Researcher: The target is the transcriptional regulatory protein TcrA from Lactobacillus, with this sequence: MSEQELVSHNSIQLNGQETQLMDYIILNEGKELSTEELLSHVWKNDEDANSDVVWIYVSYLRQKLQSIQSTITIDGIKGGNYQLVK

The starting minibinder is: MSEEEMKKLALEIRRETNEILRKKGMNMYIPRLVASKPGVIFLFPEPKGRGILFDFKDEKELREKLRFVQ

Modeller: All structures and binding effects here are computed, and would need confirming by experiment.

Researcher: With the start as the reference, is the binder variant R32K with I52M tighter or looser?

Modeller: Neither; predicted affinity is about the same. Binder K32 loses arginine's salt bridge to target D23 but lies against I26 and L27. Binder M52 trades target L6 for S11, I12 and Q13. The gains and losses may offset each other.

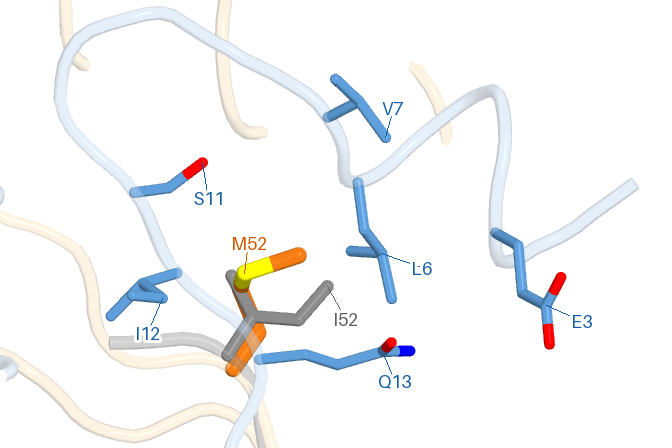
I52M, with the old side chain gray, the new one orange and target residues, including L6, S11, I12 and Q13, blue. Throughout, dashed lines are the polar contacts of just the one model drawn; the description keeps to bonds found in a majority of the models.

Researcher: I'm deciding whether to order I41V. Does it bind better or worse?

Modeller: It's predicted to be about the same. Isoleucine on the binder's second strand touches target S70 and I72, and the shorter valine makes no lasting contact, so those contacts appear dispensable.

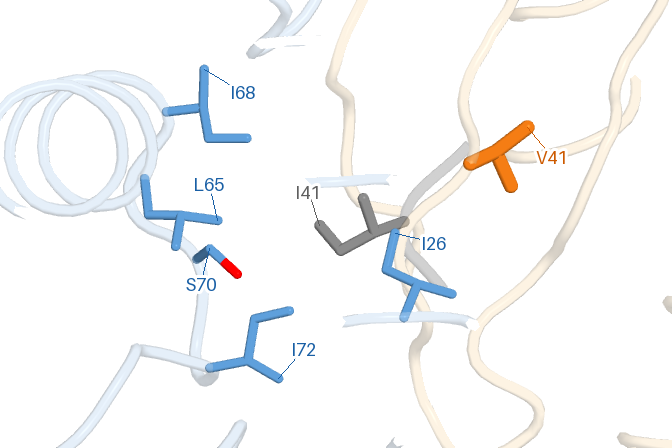
I41V with target I68, S70 and I72.

Researcher: Does F44W outperform the reference?

Modeller: No, they're modelled to perform alike. The larger ring loses target L6, while binder L53 picks up target M22. Extra aromatic bulk here brings no evident benefit.

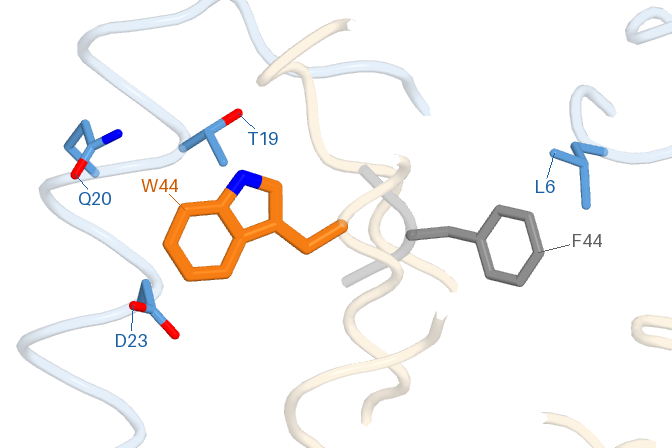
F44W with target L6, T19, Q20 and D23.

Researcher: Is L33I with P47K tighter or looser?

Modeller: Neither, by prediction. Binder residue 33 only grazes target I26 as either leucine or isoleucine, and residue 47 has no stable partner before or after, which may explain the tolerance.

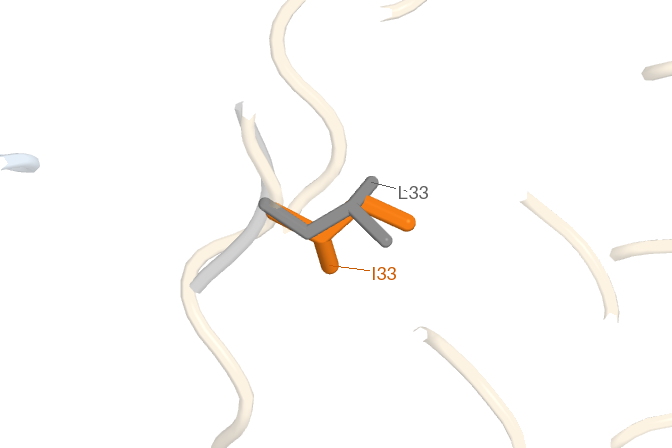
L33I, with no target residue near enough to draw.

Researcher: Would P31K bind better or worse?

Modeller: Better; predicted binding improves, and this becomes the reference. Proline on the binder's first strand makes no lasting contact, whereas lysine rests against target D23 and forms a salt bridge. Binder R32 already pairs with that aspartate, so a second positive charge probably complements it further.

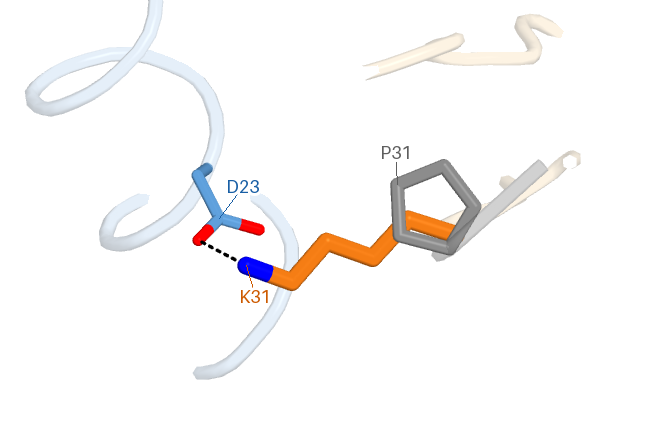
P31K with target D23.

Researcher: Does G49H with R50L outperform that reference?

Modeller: No, it's predicted to underperform badly, with no reliable binding arrangement. In the reference, binder G49 skims target N15, G16 and T19, and binder R50 lies against Q13 and N15. Histidine may crowd that spot, and leucine may suit those polar partners poorly, but the effects can't be separated.

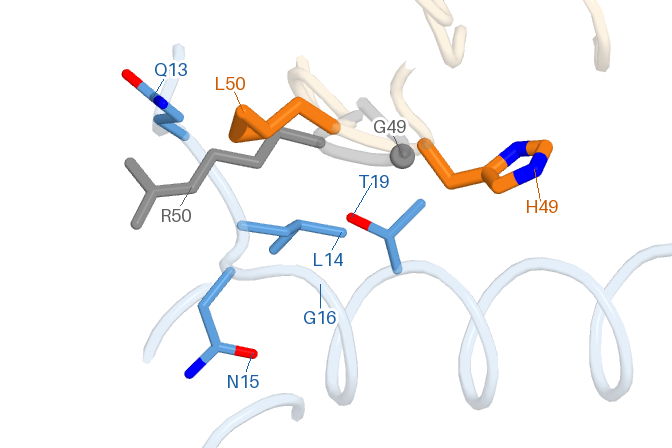
G49H and R50L with target Q13, N15, G16 and T19.

Researcher: Is R32I with F68A tighter or looser?

Modeller: Looser, in the prediction. Isoleucine gives up the salt bridge to target D23 and contact with I26 and L27, while alanine loses target L6. The binder shifts, pulling its V34 off target I26, I72 and L84. Either swap could contribute.

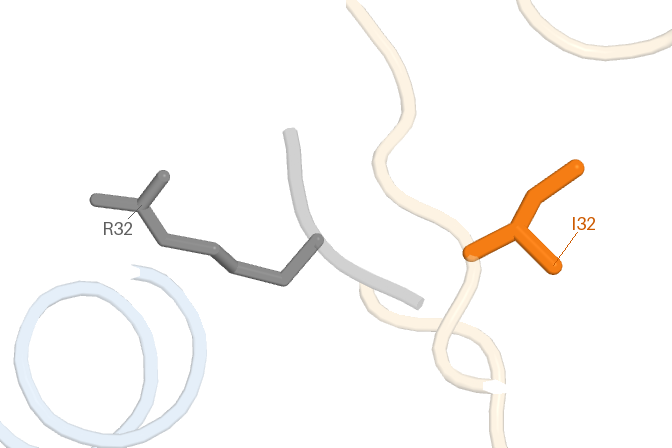
R32I, with the old binder overlaid on the new pose and no target residue near enough to draw.

Researcher: If I order E46D with F68R, should I expect better or worse binding?

Modeller: Expect about the same. Binder E46 only brushes target Q13, so shortening it sacrifices little. Binder R68 leaves target L6 and just reaches E5, suggesting that the ring at 68 isn't essential.

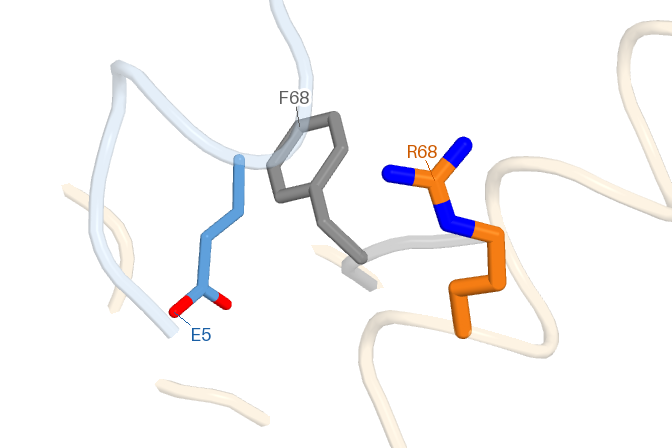
F68R with target E5, the old binder overlaid on the new pose.

Researcher: Does E46K with F54S outperform the reference?

Modeller: No, predicted binding is far worse, and the binder can't be placed with confidence. The swaps reverse a charge near target Q13 and remove a ring that rests on target S11. Without trustworthy new contacts, the cause stays open.

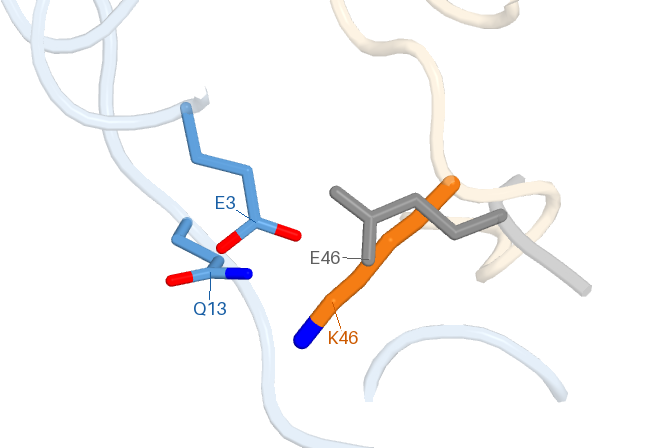
E46K with target E3 and Q13, the variant overlaid on the earlier design's pose.

Researcher: Is F68V alone tighter or looser?

Modeller: Neither; computed affinity roughly matches the reference. Valine touches target E5 instead of L6, while binder M28 takes up L6. This tolerance points toward R32I as the trouble in the earlier pair, though alanine is smaller still than valine.

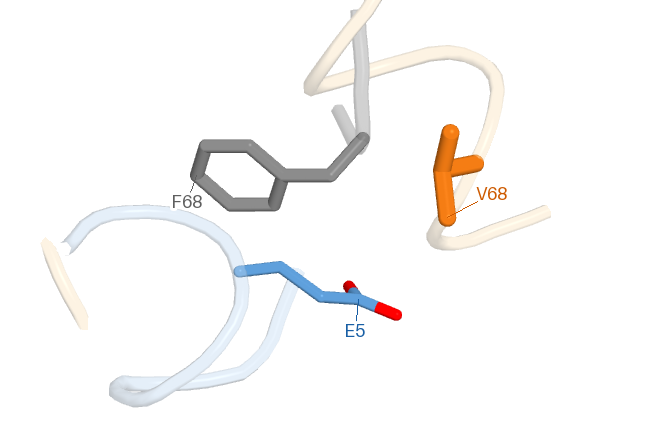
F68V with target E5, the old binder overlaid on the new pose.

Researcher: I'm considering L33R with K65R. Better or worse?

Modeller: Much worse; predicted binding drops sharply. Binder residue 33 still only grazes target I26, but its neighbour V34 loses that partner. Binder R65 moves a hydrogen bond from the backbone of target N10 to that of H9. These small changes don't fully explain so large a drop.

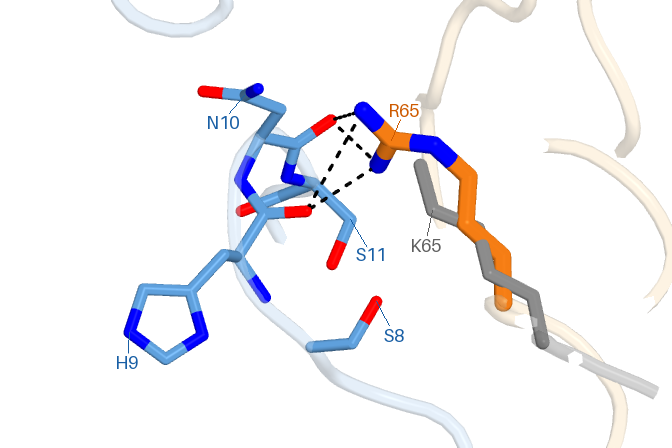
K65R with target S8, H9, N10 and S11.

Researcher: Does E46R outperform the reference?

Modeller: No, they're predicted to perform alike. Arginine replaces a glancing contact with target Q13 by a salt bridge to target E3, perhaps gaining only what it costs to shed water and hold a flexible chain still. Positive charge at 46 therefore seems insufficient to explain the E46K with F54S result.

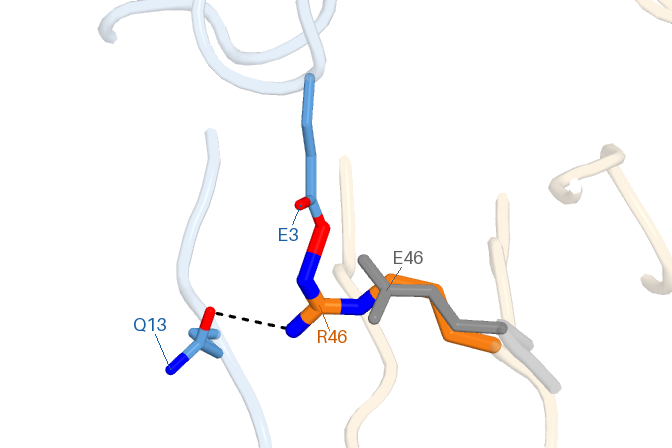
E46R with target E3 and Q13.

Researcher: Is D55F with K65F tighter or looser?

Modeller: Far tighter by prediction, and it becomes the reference. Binder F55 keeps the backbone pairing with target N10 and lays its ring across I68, Q69, S70 and T71. Binder F65 gives up a hydrogen bond to target N10 and only skims L6. Covering that stretch of helix and loop with an uncharged ring at 55 is a plausible source of the gain, but neither swap is tested alone.

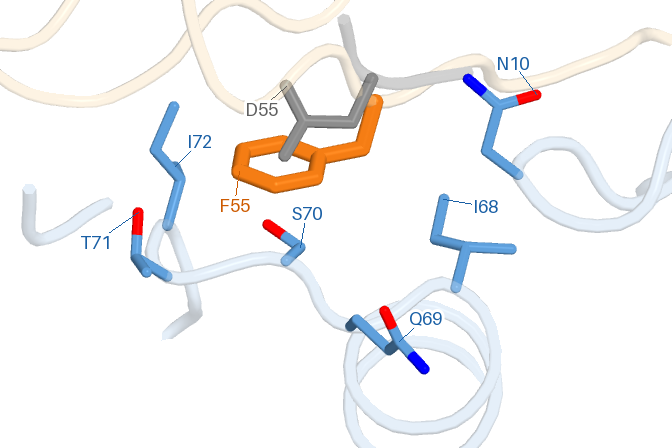
D55F with target N10, I68, Q69, S70 and T71.

Researcher: Would L53E with E61L bind better or worse?

Modeller: Far worse, as modelled, with no dependable bound structure. Binder L53 pairs its backbone with target I12 and nestles among L14, M22, L65 and I68, whereas binder E61 hardly reaches target N10. Burying a carboxylate in that hydrophobic pocket is the likelier problem, although both swaps come together.

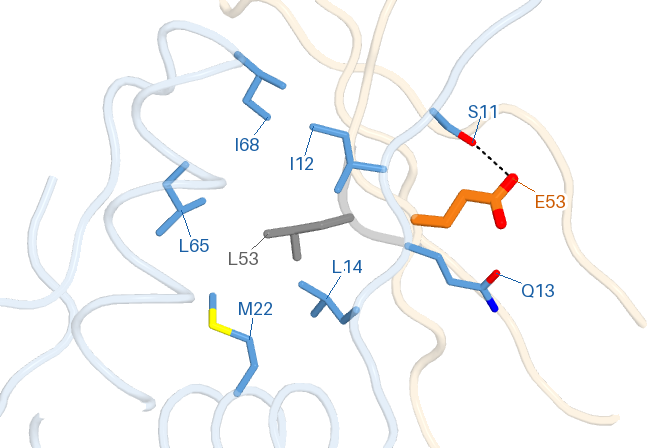
L53E with target I12, L14, M22, L65 and I68.

Researcher: Does E3L with E46D outperform the reference?

Modeller: No, computed binding is similar. Binder L3 loses the salt bridge to target K86. Binder D46 loses a hydrogen bond to target Q13 but also withdraws from the like charge of target E3, which may compensate.

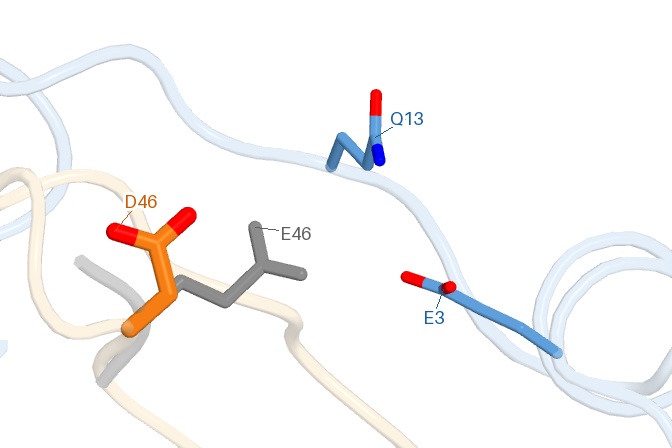
E46D with target E3 and Q13.

Researcher: Is E3P with L33K tighter or looser?

Modeller: Much looser, in the prediction. Target K86 loses its salbridge partner, binder E3, and its hydrogen bond with the binder's backbone moves from A35 to K33. Losing that salt bridge is tolerated in the variant with E3L, so suspicion falls on proline in the helix or lysine at 33. Both variants with a positive charge at 33 fare badly, but each carries another swap.

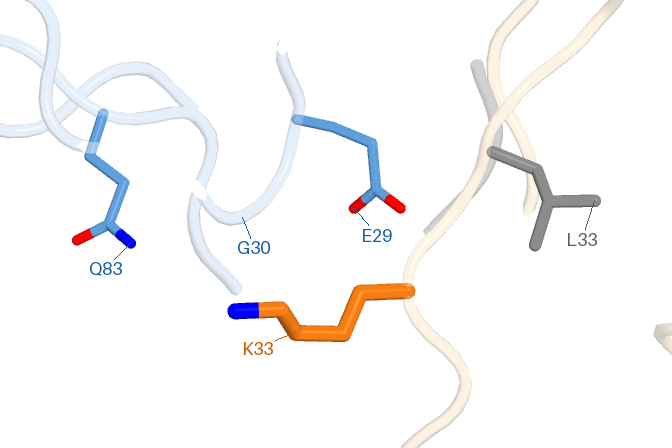
L33K with target E29, G30 and Q83, the old binder overlaid on the new pose.

Researcher: I'm weighing an order of E46L with F54S. Better or worse?

Modeller: Better; predicted binding improves, making this the reference. Binder L46 gives up the hydrogen bond to target Q13 but rests against target E3 without glutamate's repulsion. Binder S54 exchanges ring contacts with target L6 and S11 for a hydrogen bond to S11, and binder F44 picks up L6. Either swap may help. F54S also appears in a much poorer variant, so its effect may depend on the surrounding residues.

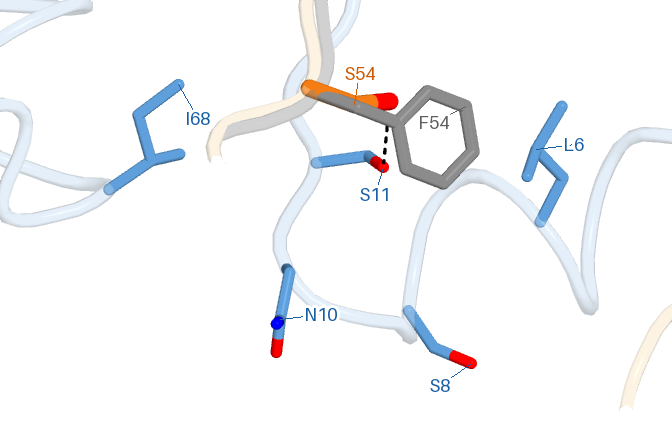
F54S with target L6, S8, N10 and S11.

Researcher: Does F65V outperform this reference?

Modeller: No, they're expected to perform alike. Binder F65 now rests on target L6, and valine loses that contact at no clear cost. That supports the inference that D55F drives the earlier large gain, though removing lysine at 65 could also matter.

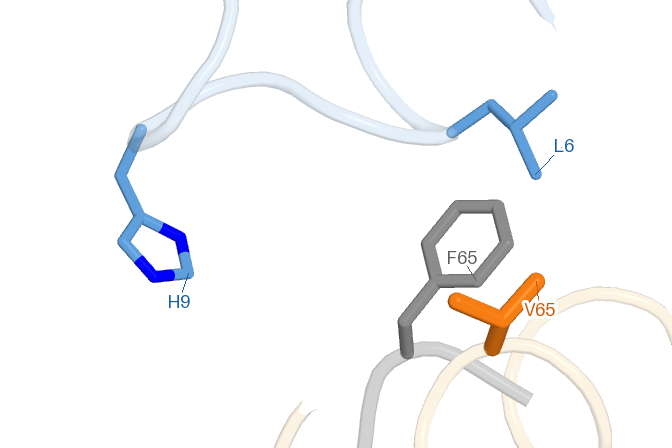
F65V with target L6 and H9.

Researcher: Is E4K with E64D tighter or looser?

Modeller: Neither; predicted affinity is essentially unchanged. Both positions lie on binder helices and make no lasting target contact before or after, which probably explains it.

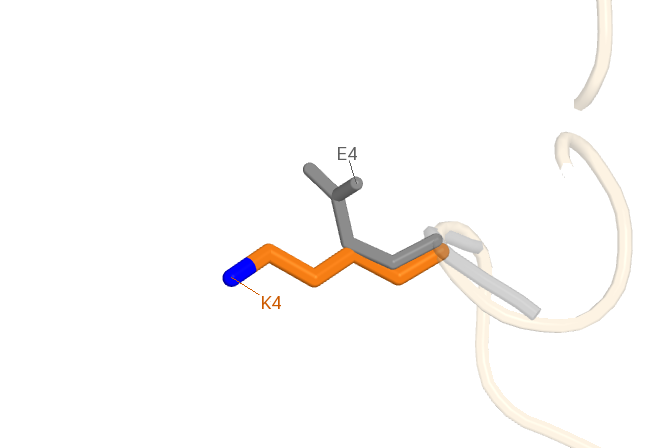
E4K, with no target residue near enough to draw.

Researcher: Which design is best overall?

Modeller: The one carrying P31K, E46L, F54S, D55F and K65F. It's predicted to bind far better than the start, with a confidently modelled interface. Its sequence is: MSEEEMKKLALEIRRETNEILRKKGMNMYIKRLVASKPGVIFLFPLPKGRGILSFFKDEKELREFLRFVQ

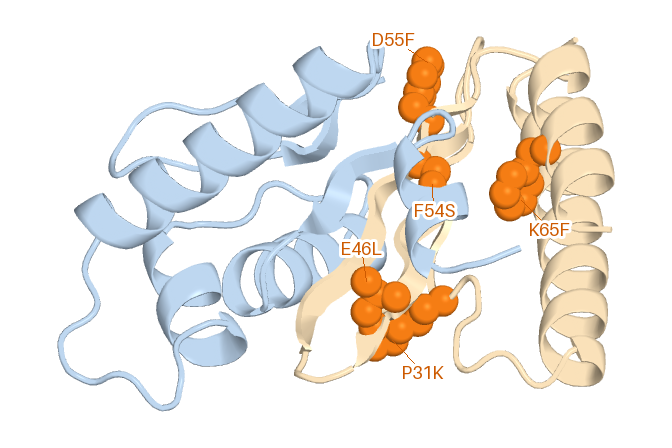
The final complex, with the target pale blue, the binder pale orange and side chains that differ from the start as orange spheres.

Researcher: What does this target want from a binder?

Modeller: The predictions favor a strand that pairs backbone to backbone with the target, through binder G51, L53 and F55 against target L14, I12 and N10. On that strand, they favor leucine at 53 for the pocket of target L14, M22, L65 and I68, and an aromatic ring at 55 over target I68 through T71.

On the binder's first strand, they favor positive side chains at 31 and 32 beside target D23, and a hydrophobic V34 against target I26, I72 and L84. Leucine at binder 46 and serine at 54 are favored as a pair, facing target E3 and S11. Binder positions 41, 44, 65 and 68 appear more forgiving.

The predictions argue against a charge at binder 53, a positive charge at 33, a hydrophobic replacement for R32, and changing G49 and R50 together. Each warning comes from paired swaps, so it is firmer for the combination than for any single residue.